# A minibinder against threonylcarbamoyl-AMP synthase

The target, a metazoan threonylcarbamoyl-AMP synthase: MENKILTVEEALNNLPRIKTVLQAGGVIAVPTDTIYGVACLACNKESLDRIYKIKGRNLSKPLAISVGKSEDLEKWSHVNLDLKSLNALLPGPVTLVFDRKSTLPAELNPNTKSIGIRIPNNKFMIELAQFCNEPIALTSANISNEPSSLSINEFETLWKDLDLIVDGGQLSSGEVAKAGSTVIDLTKEGTYQIIRNGSHYDNVVKILDETCKLTRRF

The starting 64-residue minibinder: MSKKFERFLLELRNVIDIHIKAAKGENPWPLSEDDNLERSFENQIYLVKKRYFKSIGKEHLMKR

Predicted starting complex, target first:
Amino acid sequence: MENKILTVEEALNNLPRIKTVLQAGGVIAVPTDTIYGVACLACNKESLDRIYKIKGRNLSKPLAISVGKSEDLEKWSHVNLDLKSLNALLPGPVTLVFDRKSTLPAELNPNTKSIGIRIPNNKFMIELAQFCNEPIALTSANISNEPSSLSINEFETLWKDLDLIVDGGQLSSGEVAKAGSTVIDLTKEGTYQIIRNGSHYDNVVKILDETCKLTRRF
Amino acid sequence: MSKKFERFLLELRNVIDIHIKAAKGENPWPLSEDDNLERSFENQIYLVKKRYFKSIGKEHLMKR
């Protein structure tokens, strides 16, 4: 299905089409600033069910959400950082974990009280989230026990389950890129804990320590 | 120097503790994108070690 695959430029010029697909319960592949992801509207039960089926309903692997602006995090979570601190971390290859608000649908991550939120440093992802003006559920584009994907051909077996594929080309080639984002537990005010050593770890820790002035939990 | 080594040990302990919780089903957020705890553990321990040895000028002693 050649017309199912869009370049990033084509996708940016067709955001209304992509939003319509997502609103109809669509599931799409997207580039990010780390690895390729599978995405849907977080508030769409049908598409959430489709993502869970693709990933095998692994209850130990909740979906993140992508938003368009740092100010949007407070709509979906109990943010305990000021905007200056958020803007030092976002956009970026990080996942910030806060306690979730009831504004997120119960079907999203039904077994967790927290939510991981991203603003990927990726123009397409930022513009899509802003255009849809809704949180975008996001997970890695791979099946369980297979490596994460840095090009669309690495998850070709999933293409039949997707409504659109946004091709951002070869993402990073580095060993750390396949680890994905650095995941930070920010649920306890004034502190942070690193859950996952991912992309840009040294810079992220420096920001958390020096700009955000948080105390590290181990 | 001793402060850098202490931090290194605490980072290793954090990786161990989080993977123990994940093995028990207690950690809700993913430690790796491939859902493989053994690969996740190996990779994260490697990254902590690599950062430490780089910080003391001995990265050349690291082998993957």

The binder's first helix lay against target Q193 to I195, R216 and F218, and its second faced target N197, Y201 and D202. The connecting loop reached a largely nonpolar target patch (P62, L63, A64, V97) and a polar region (K61, S140, S144, N145, R196). All structures and outcomes described here are a model's predictions, unverified by experiment.

Each variant was built on the running best, initially the starting design. Mutated residues belong to the binder, and the partners they contact belong to the target.

1. E11L+R51F changed a residue in each helix. E11 had formed a salt bridge with target R216, while R51 had formed one with D202 and hydrogen-bonded to N197. The variant's predicted binding fell far below that of the running best. L11 packed only against F218, and F51 only against D202. Nonpolar contact probably could not replace the charge pairs, though the cost of each mutation was not separated.

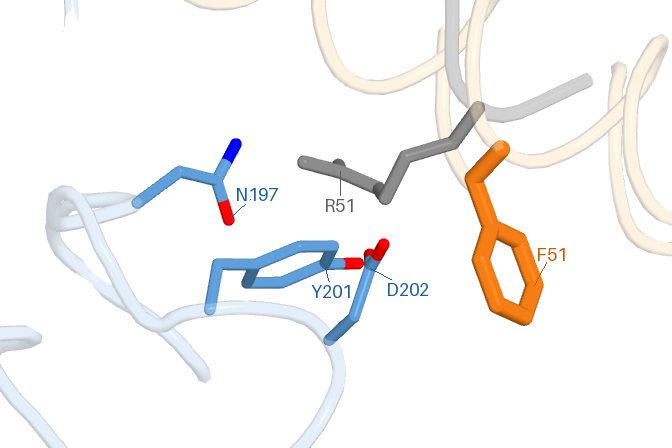
R51F beside target N197, Y201 and D202, with the old side chain in gray, the new in orange and target residues in blue. In every panel, a dashed line is a polar contact in that particular model; the text counts only contacts that most of the models share.

2. N27Q+S32Y altered loop residues that had only grazed the target, N27 at I195 and S32 at K61 and R196. The variant was predicted to bind tighter and became the running best. In a shifted pose, Q27 hydrogen-bonded to target S114, while Y32 covered the nonpolar patch and bonded to the G116 backbone, taking over some of binder W29's contacts. Burial of the ring plausibly helped, but either mutation could have contributed.

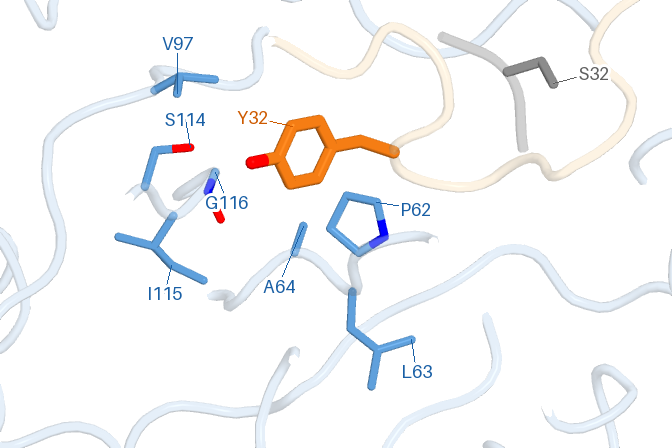
S32Y near target P62, L63, A64, V97 and G116, with the old binder laid onto the new pose.

3. D35N+R51G replaced D35, which had hydrogen-bonded to target K61, S144 and N145, and R51, which had bonded to N197 and packed against Y201. For modelled binding, the pair was strongly detrimental. The pose moved, N35 kept only packing against K61, and G51 made no lasting contact. Polar bonds lost at both sites were a likely cause, and glycine may also have loosened the helix.

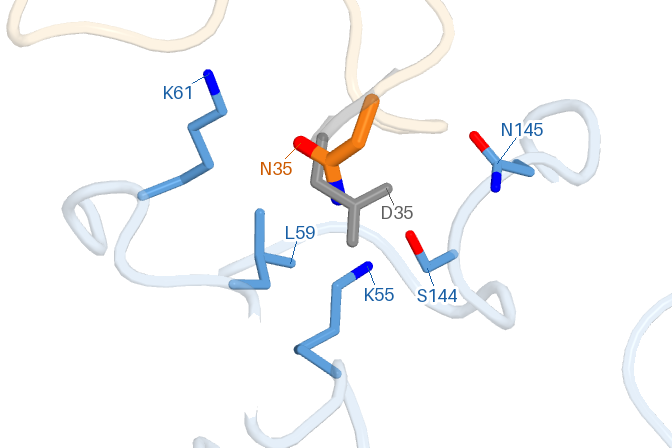
D35N beside target K61, S144 and N145.

4. N14H+V15E changed neighbors in the first helix. N14 had hydrogen-bonded to target Q193 and the I194 backbone, whereas V15 had barely reached N197. The predicted change in binding was a large decrease. H14 kept the backbone bond but lost the one to Q193, and E15 gained a bond to N197. Asparagine's compact amide, both donor and acceptor, may have fitted the target strand better than a ring.

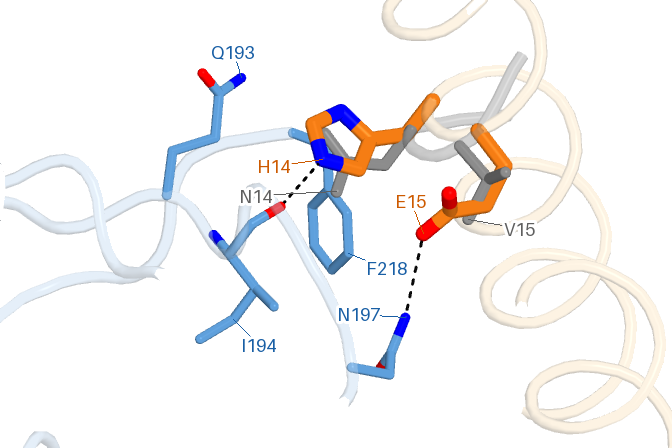
N14H+V15E beside target Q193, I194, N197 and F218.

5. D35G+N43Y removed the aspartate beside target K61, S144 and N145, and enlarged N43, which had no steady partner. With these mutations, expected binding held about level, and the running best stayed. In a shifted pose, G35 scarcely touched the target, while Y43 packed against E175 and A179 and bonded to the backbone of E175 and V176. Either the tyrosine offset a loss, or D35 mattered less than its contacts suggested.

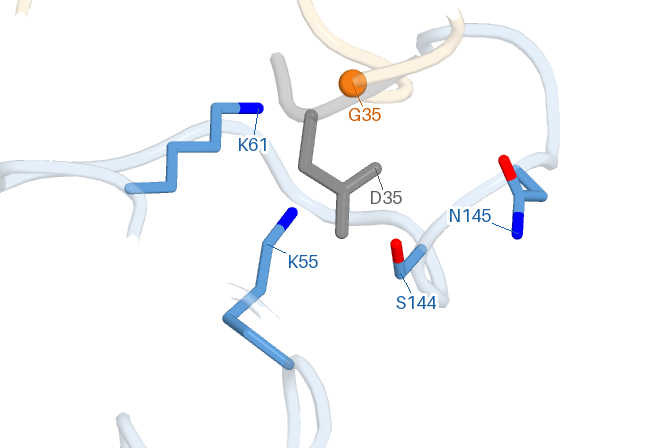
D35G beside target K61, S144 and N145.

6. Q27L+Y32E replaced the glutamine bonded to target S114 and the tyrosine covering the nonpolar patch. The variant's predicted binding paralleled that of the running best, which was retained. The pose changed and L27 lost contact, but E32 formed salt bridges with K55 and R196 and hydrogen bonds with T139 and S140. Binder W29 regained L63 and V97. The loop apparently had an alternative arrangement, with tryptophan on the patch and glutamate among basic residues.

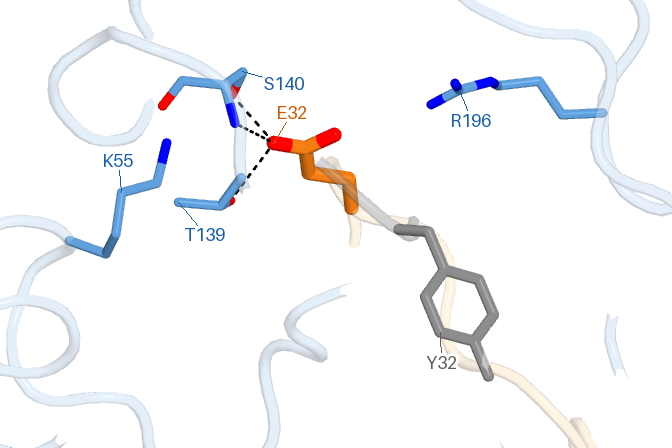
Y32E near target K55, T139, S140 and R196, with the old binder laid onto the new pose.

7. D34N+R51Y changed D34, which had only brushed target R196, and R51, the partner of N197 and Y201. Against the running best, the variant was predicted to bind more weakly. N34 made little contact, and Y51 packed against Y201 and D202 without bonding to N197. A ring seemed a poor substitute for arginine's long, hydrogen-bonding side chain, although other binder contacts also lapsed.

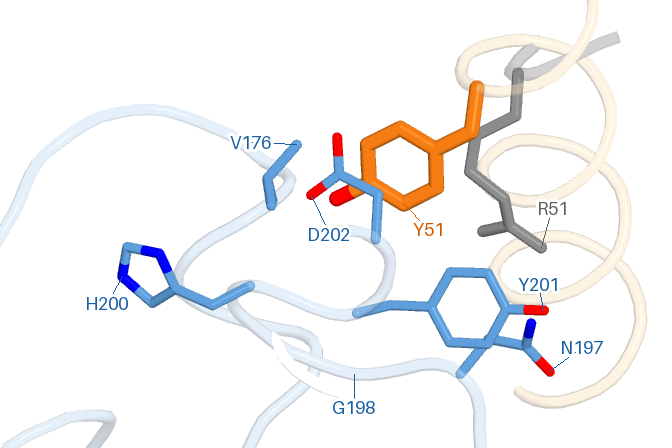
R51Y beside target N197, Y201 and D202.

8. P28I+R39Y replaced P28, which had rested on target I195, and R39, which had bonded to the backbone of N145 and E146. In terms of computed binding, the pair was about neutral and was not kept. I28 only skimmed P62 and Y39 had no steady partner, while binder W29 gained packing against L63, A64 and V97. The old contacts may have been peripheral, or the tryptophan may have compensated.

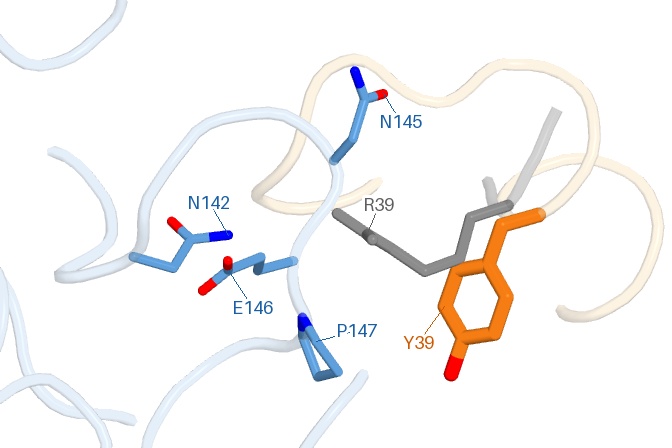
R39Y near target N145, E146 and P147.

9. N14F+R64K exchanged the asparagine bonded to target Q193 and I194, along with the terminal arginine, which had hardly touched E175. The modelled effect on binding was a steep drop. F14 packed against Q193, I195 and F218 but made no hydrogen bonds, and K64 had no steady contact. Since R64 had touched so little, position 14 was the likelier cause.

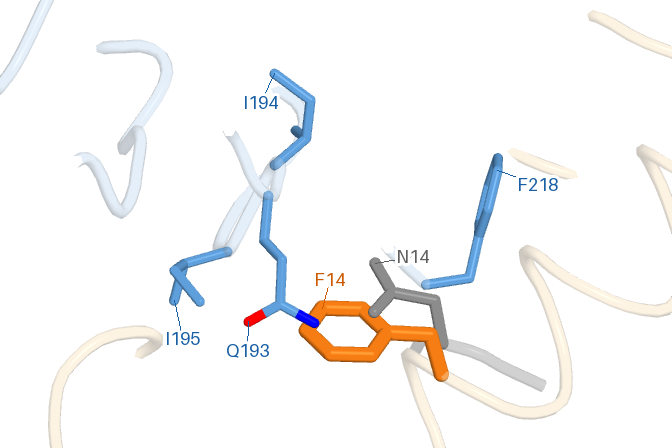
N14F beside target Q193, I194, I195 and F218.

10. N14F+Y46L combined the same replacement of N14 with a change at Y46, which had been in faint contact with target E175. Introducing them gave much looser predicted binding. F14 again traded hydrogen bonds for packing, and L46 made no lasting contact. The similar result with a different second mutation strengthened the inference that this site needed the amide.

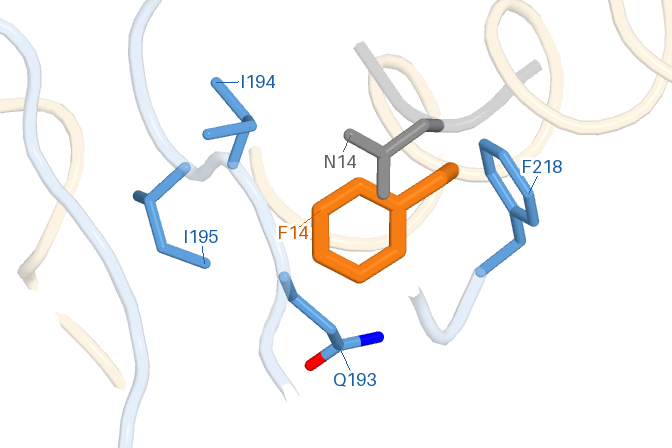
N14F near target Q193, I194, I195 and F218.

11. E33T+L47V shortened two side chains. E33 had formed salt bridges with target R118 and R196 and a hydrogen bond with S181, while L47 had packed against N197. The variant underperformed the running best in predicted binding. In a shifted pose, T33 bonded to S140, S148 and K178, and V47 barely reached N197. Neutral hydrogen bonds probably did not make up for the lost charge pairing and packing.

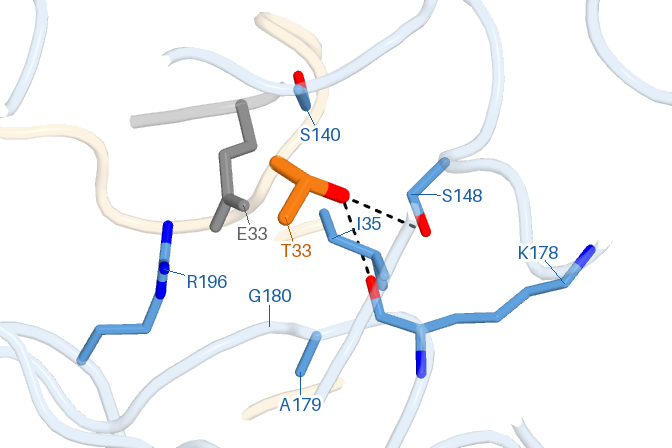
E33T near target S140, S148, K178 and R196, with the old binder laid onto the new pose.

12. D35N+Q44E moved a negative charge from the loop to the second helix. D35 had bonded to target K61, S144 and N145, and Q44 had packed against R196 and bonded to N197. Compared with the running best, the variant was expected to bind less tightly. The pose shifted and N35 kept only its bond to S144, while E44 preserved the glutamine's contacts. Because the variant lacking a side chain at 35 had held level, the contacts gave no clear explanation.

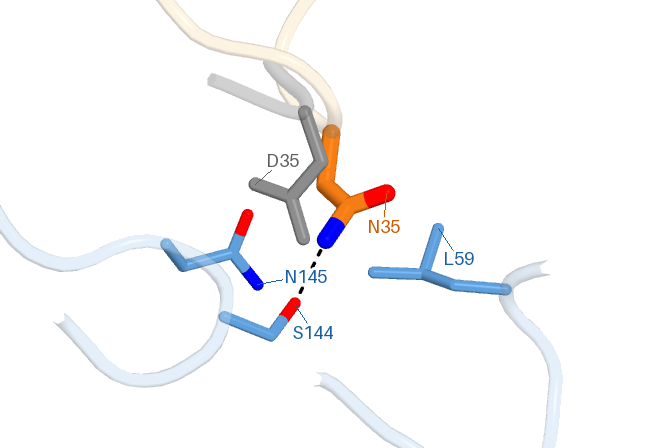
D35N near target S144 and N145, with the old binder laid onto the new pose.

13. R7K+R51Q changed R7, which had packed against target F218 near the like-charged R216, and R51, the partner of N197 and Y201. For predicted binding, the pair was detrimental. K7 lost the packing and remained near R216. Q51 still touched Y201, but neither it nor binder Q44 bonded to the N197 side chain. Glutamine was perhaps too short to take arginine's place.

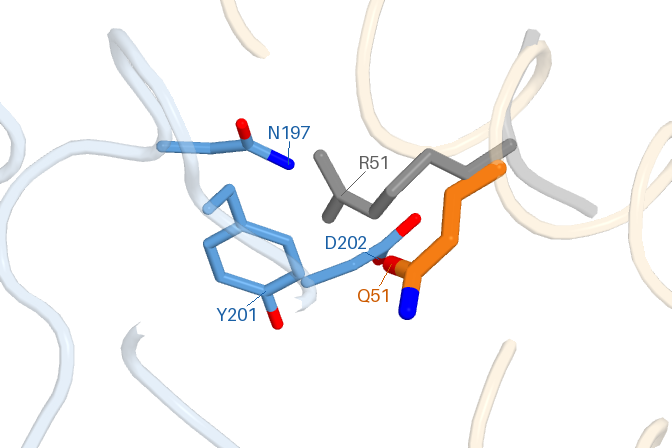
R51Q beside target N197, Y201 and D202.

14. E33A+Q44R replaced the glutamate paired with target R118 and R196, and the glutamine lying against R196 and N197. The computed change in binding was a large decrease. The pose moved and A33 made only glancing contacts, while R44 still bonded to N197 and added the I195 backbone. Removing an acid and adding a base near target arginines was probably unfavorable.

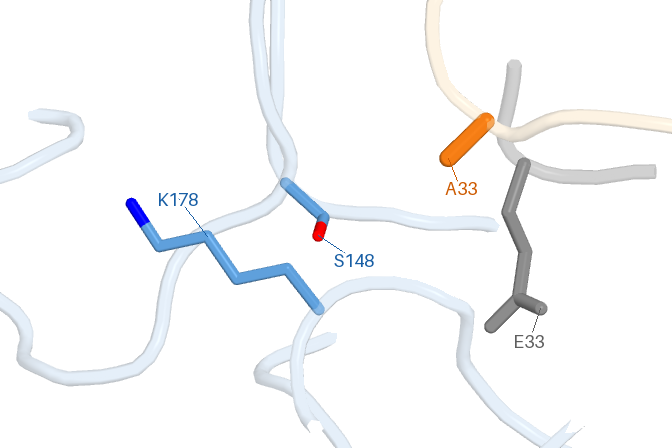
E33A near target S148 and K178, with the old binder laid onto the new pose.

15. N14M+Q44N altered two amides, N14 bonded to target Q193 and I194, and Q44 bonded to N197. With both introduced, modelled binding was looser. M14 packed against Q193 and F218 without hydrogen bonds, whereas N44 kept its bonds but lost packing against N197. The result again suggested that nonpolar contact at position 14 could not replace polar pairing.

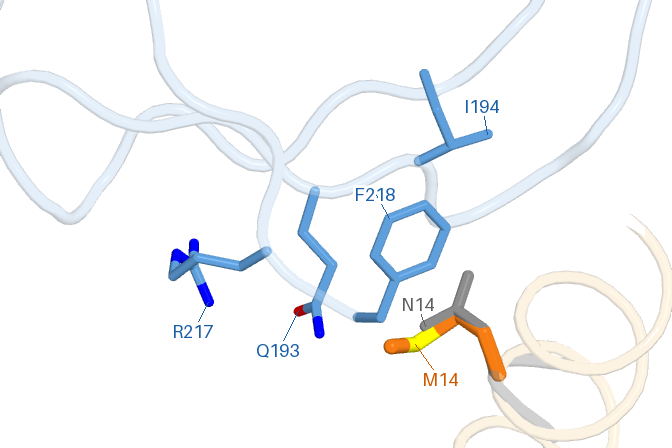
N14M beside target Q193, I194 and F218.

16. I18N+E33D changed I18, which had packed against target I195, and E33, the partner of R118, R196 and S181. The variant's predicted binding fell short of the running best. In a shifted pose, N18 bonded to the backbone of I194 and I195, and D33 kept the R196 salt bridge but lost R118 and S181. Aspartate's shorter reach, the lost nonpolar packing, or both may have been responsible.

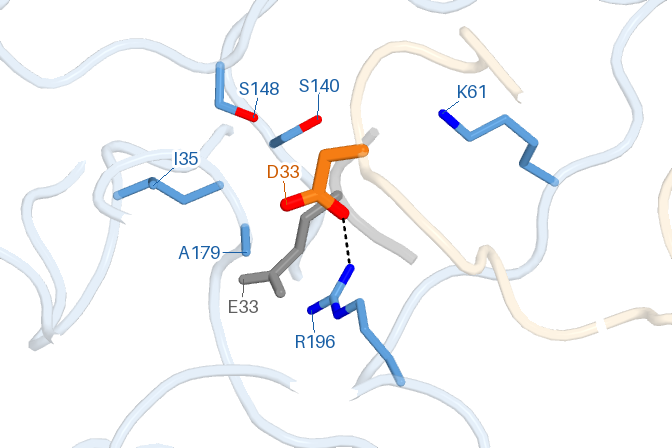
E33D near target I35, K61, S140 and R196, with the old binder laid onto the new pose.

17. P30A+N43S replaced P30, whose backbone had bonded to target R196, and N43, which had no steady partner. The variant was predicted to bind tighter and became the running best. A30 kept the backbone bond, and S43 remained out of steady contact. Nearby, binder Q27, P28 and W29 gained packing against I195, P62 and L63, respectively, while Y32 lost much of its own. Removing proline may have let the loop settle, but the mutated residues' contacts did not explain the gain.

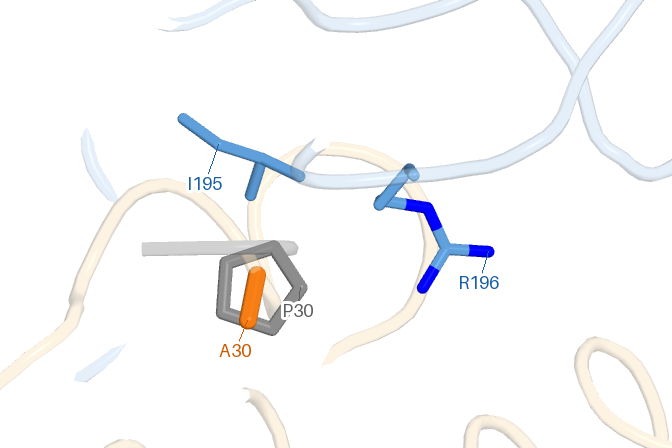
P30A beside target I195 and R196.

18. I18F+Y32R changed I18, still against target I195, and Y32, which now packed only against A64. For expected binding, the pair was unfavorable. F18 touched Q193 and I195, while R32 bonded to the K178 backbone and lay against R196. Binder A30 lost its bond to R196. Placing like charges together may have disturbed the loop, though the bulkier F18 could also have contributed.

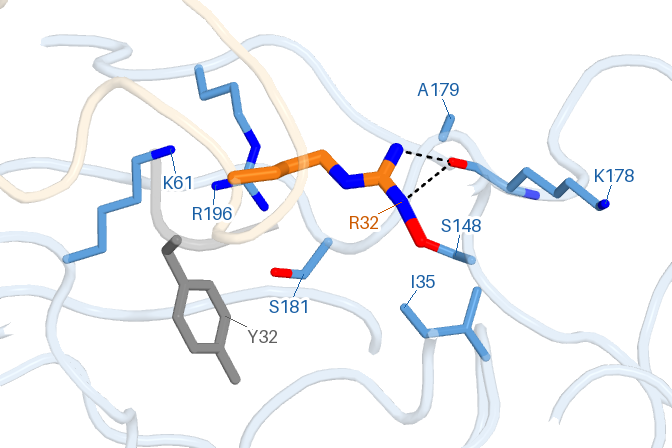
Y32R near target K178 and R196.

The best design overall was variant 17, carrying N27Q+P30A+S32Y+N43S. It had a confidently modelled interface and was predicted to bind far better than the starting design.

Its sequence: MSKKFERFLLELRNVIDIHIKAAKGEQPWALYEDDNLERSFESQIYLVKKRYFKSIGKEHLMKR

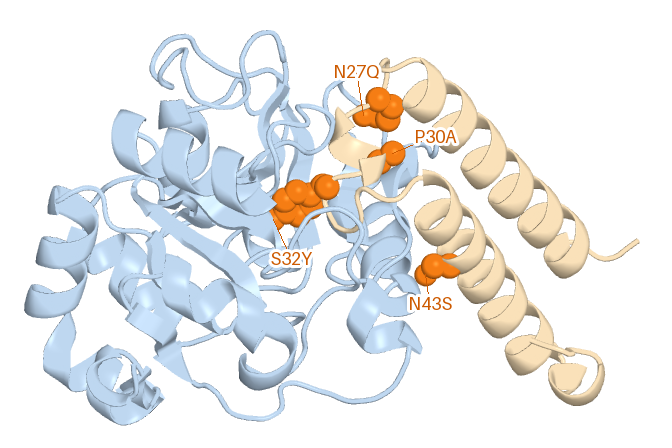
The final complex, with the target in pale blue, the binder in pale orange and side chains that differ from the start as orange spheres.

The predictions favored a binder with well-matched polar side chains around a nonpolar loop contact, although paired mutations left each position's share uncertain. Binder N14 supplied an amide for target Q193 and I194, E33 a long acid near S181 and R196, and R51 a long donor for N197. Q44 also bonded to N197, I18 packed against I195, and E11 paired with R216. Every variant that changed one of these residues had weaker predicted binding.

On the target's nonpolar patch, the predictions favored aromatic cover, provided in the final design mainly by binder W29, which was never mutated. Tyrosine or glutamate could serve at binder position 32, and positions 27, 28, 39 and 43 appeared tolerant. The models argued against trading the hydrogen bonds at positions 14 and 51 for bulk, shortening or neutralizing E33, and adding positive charge beside target R196.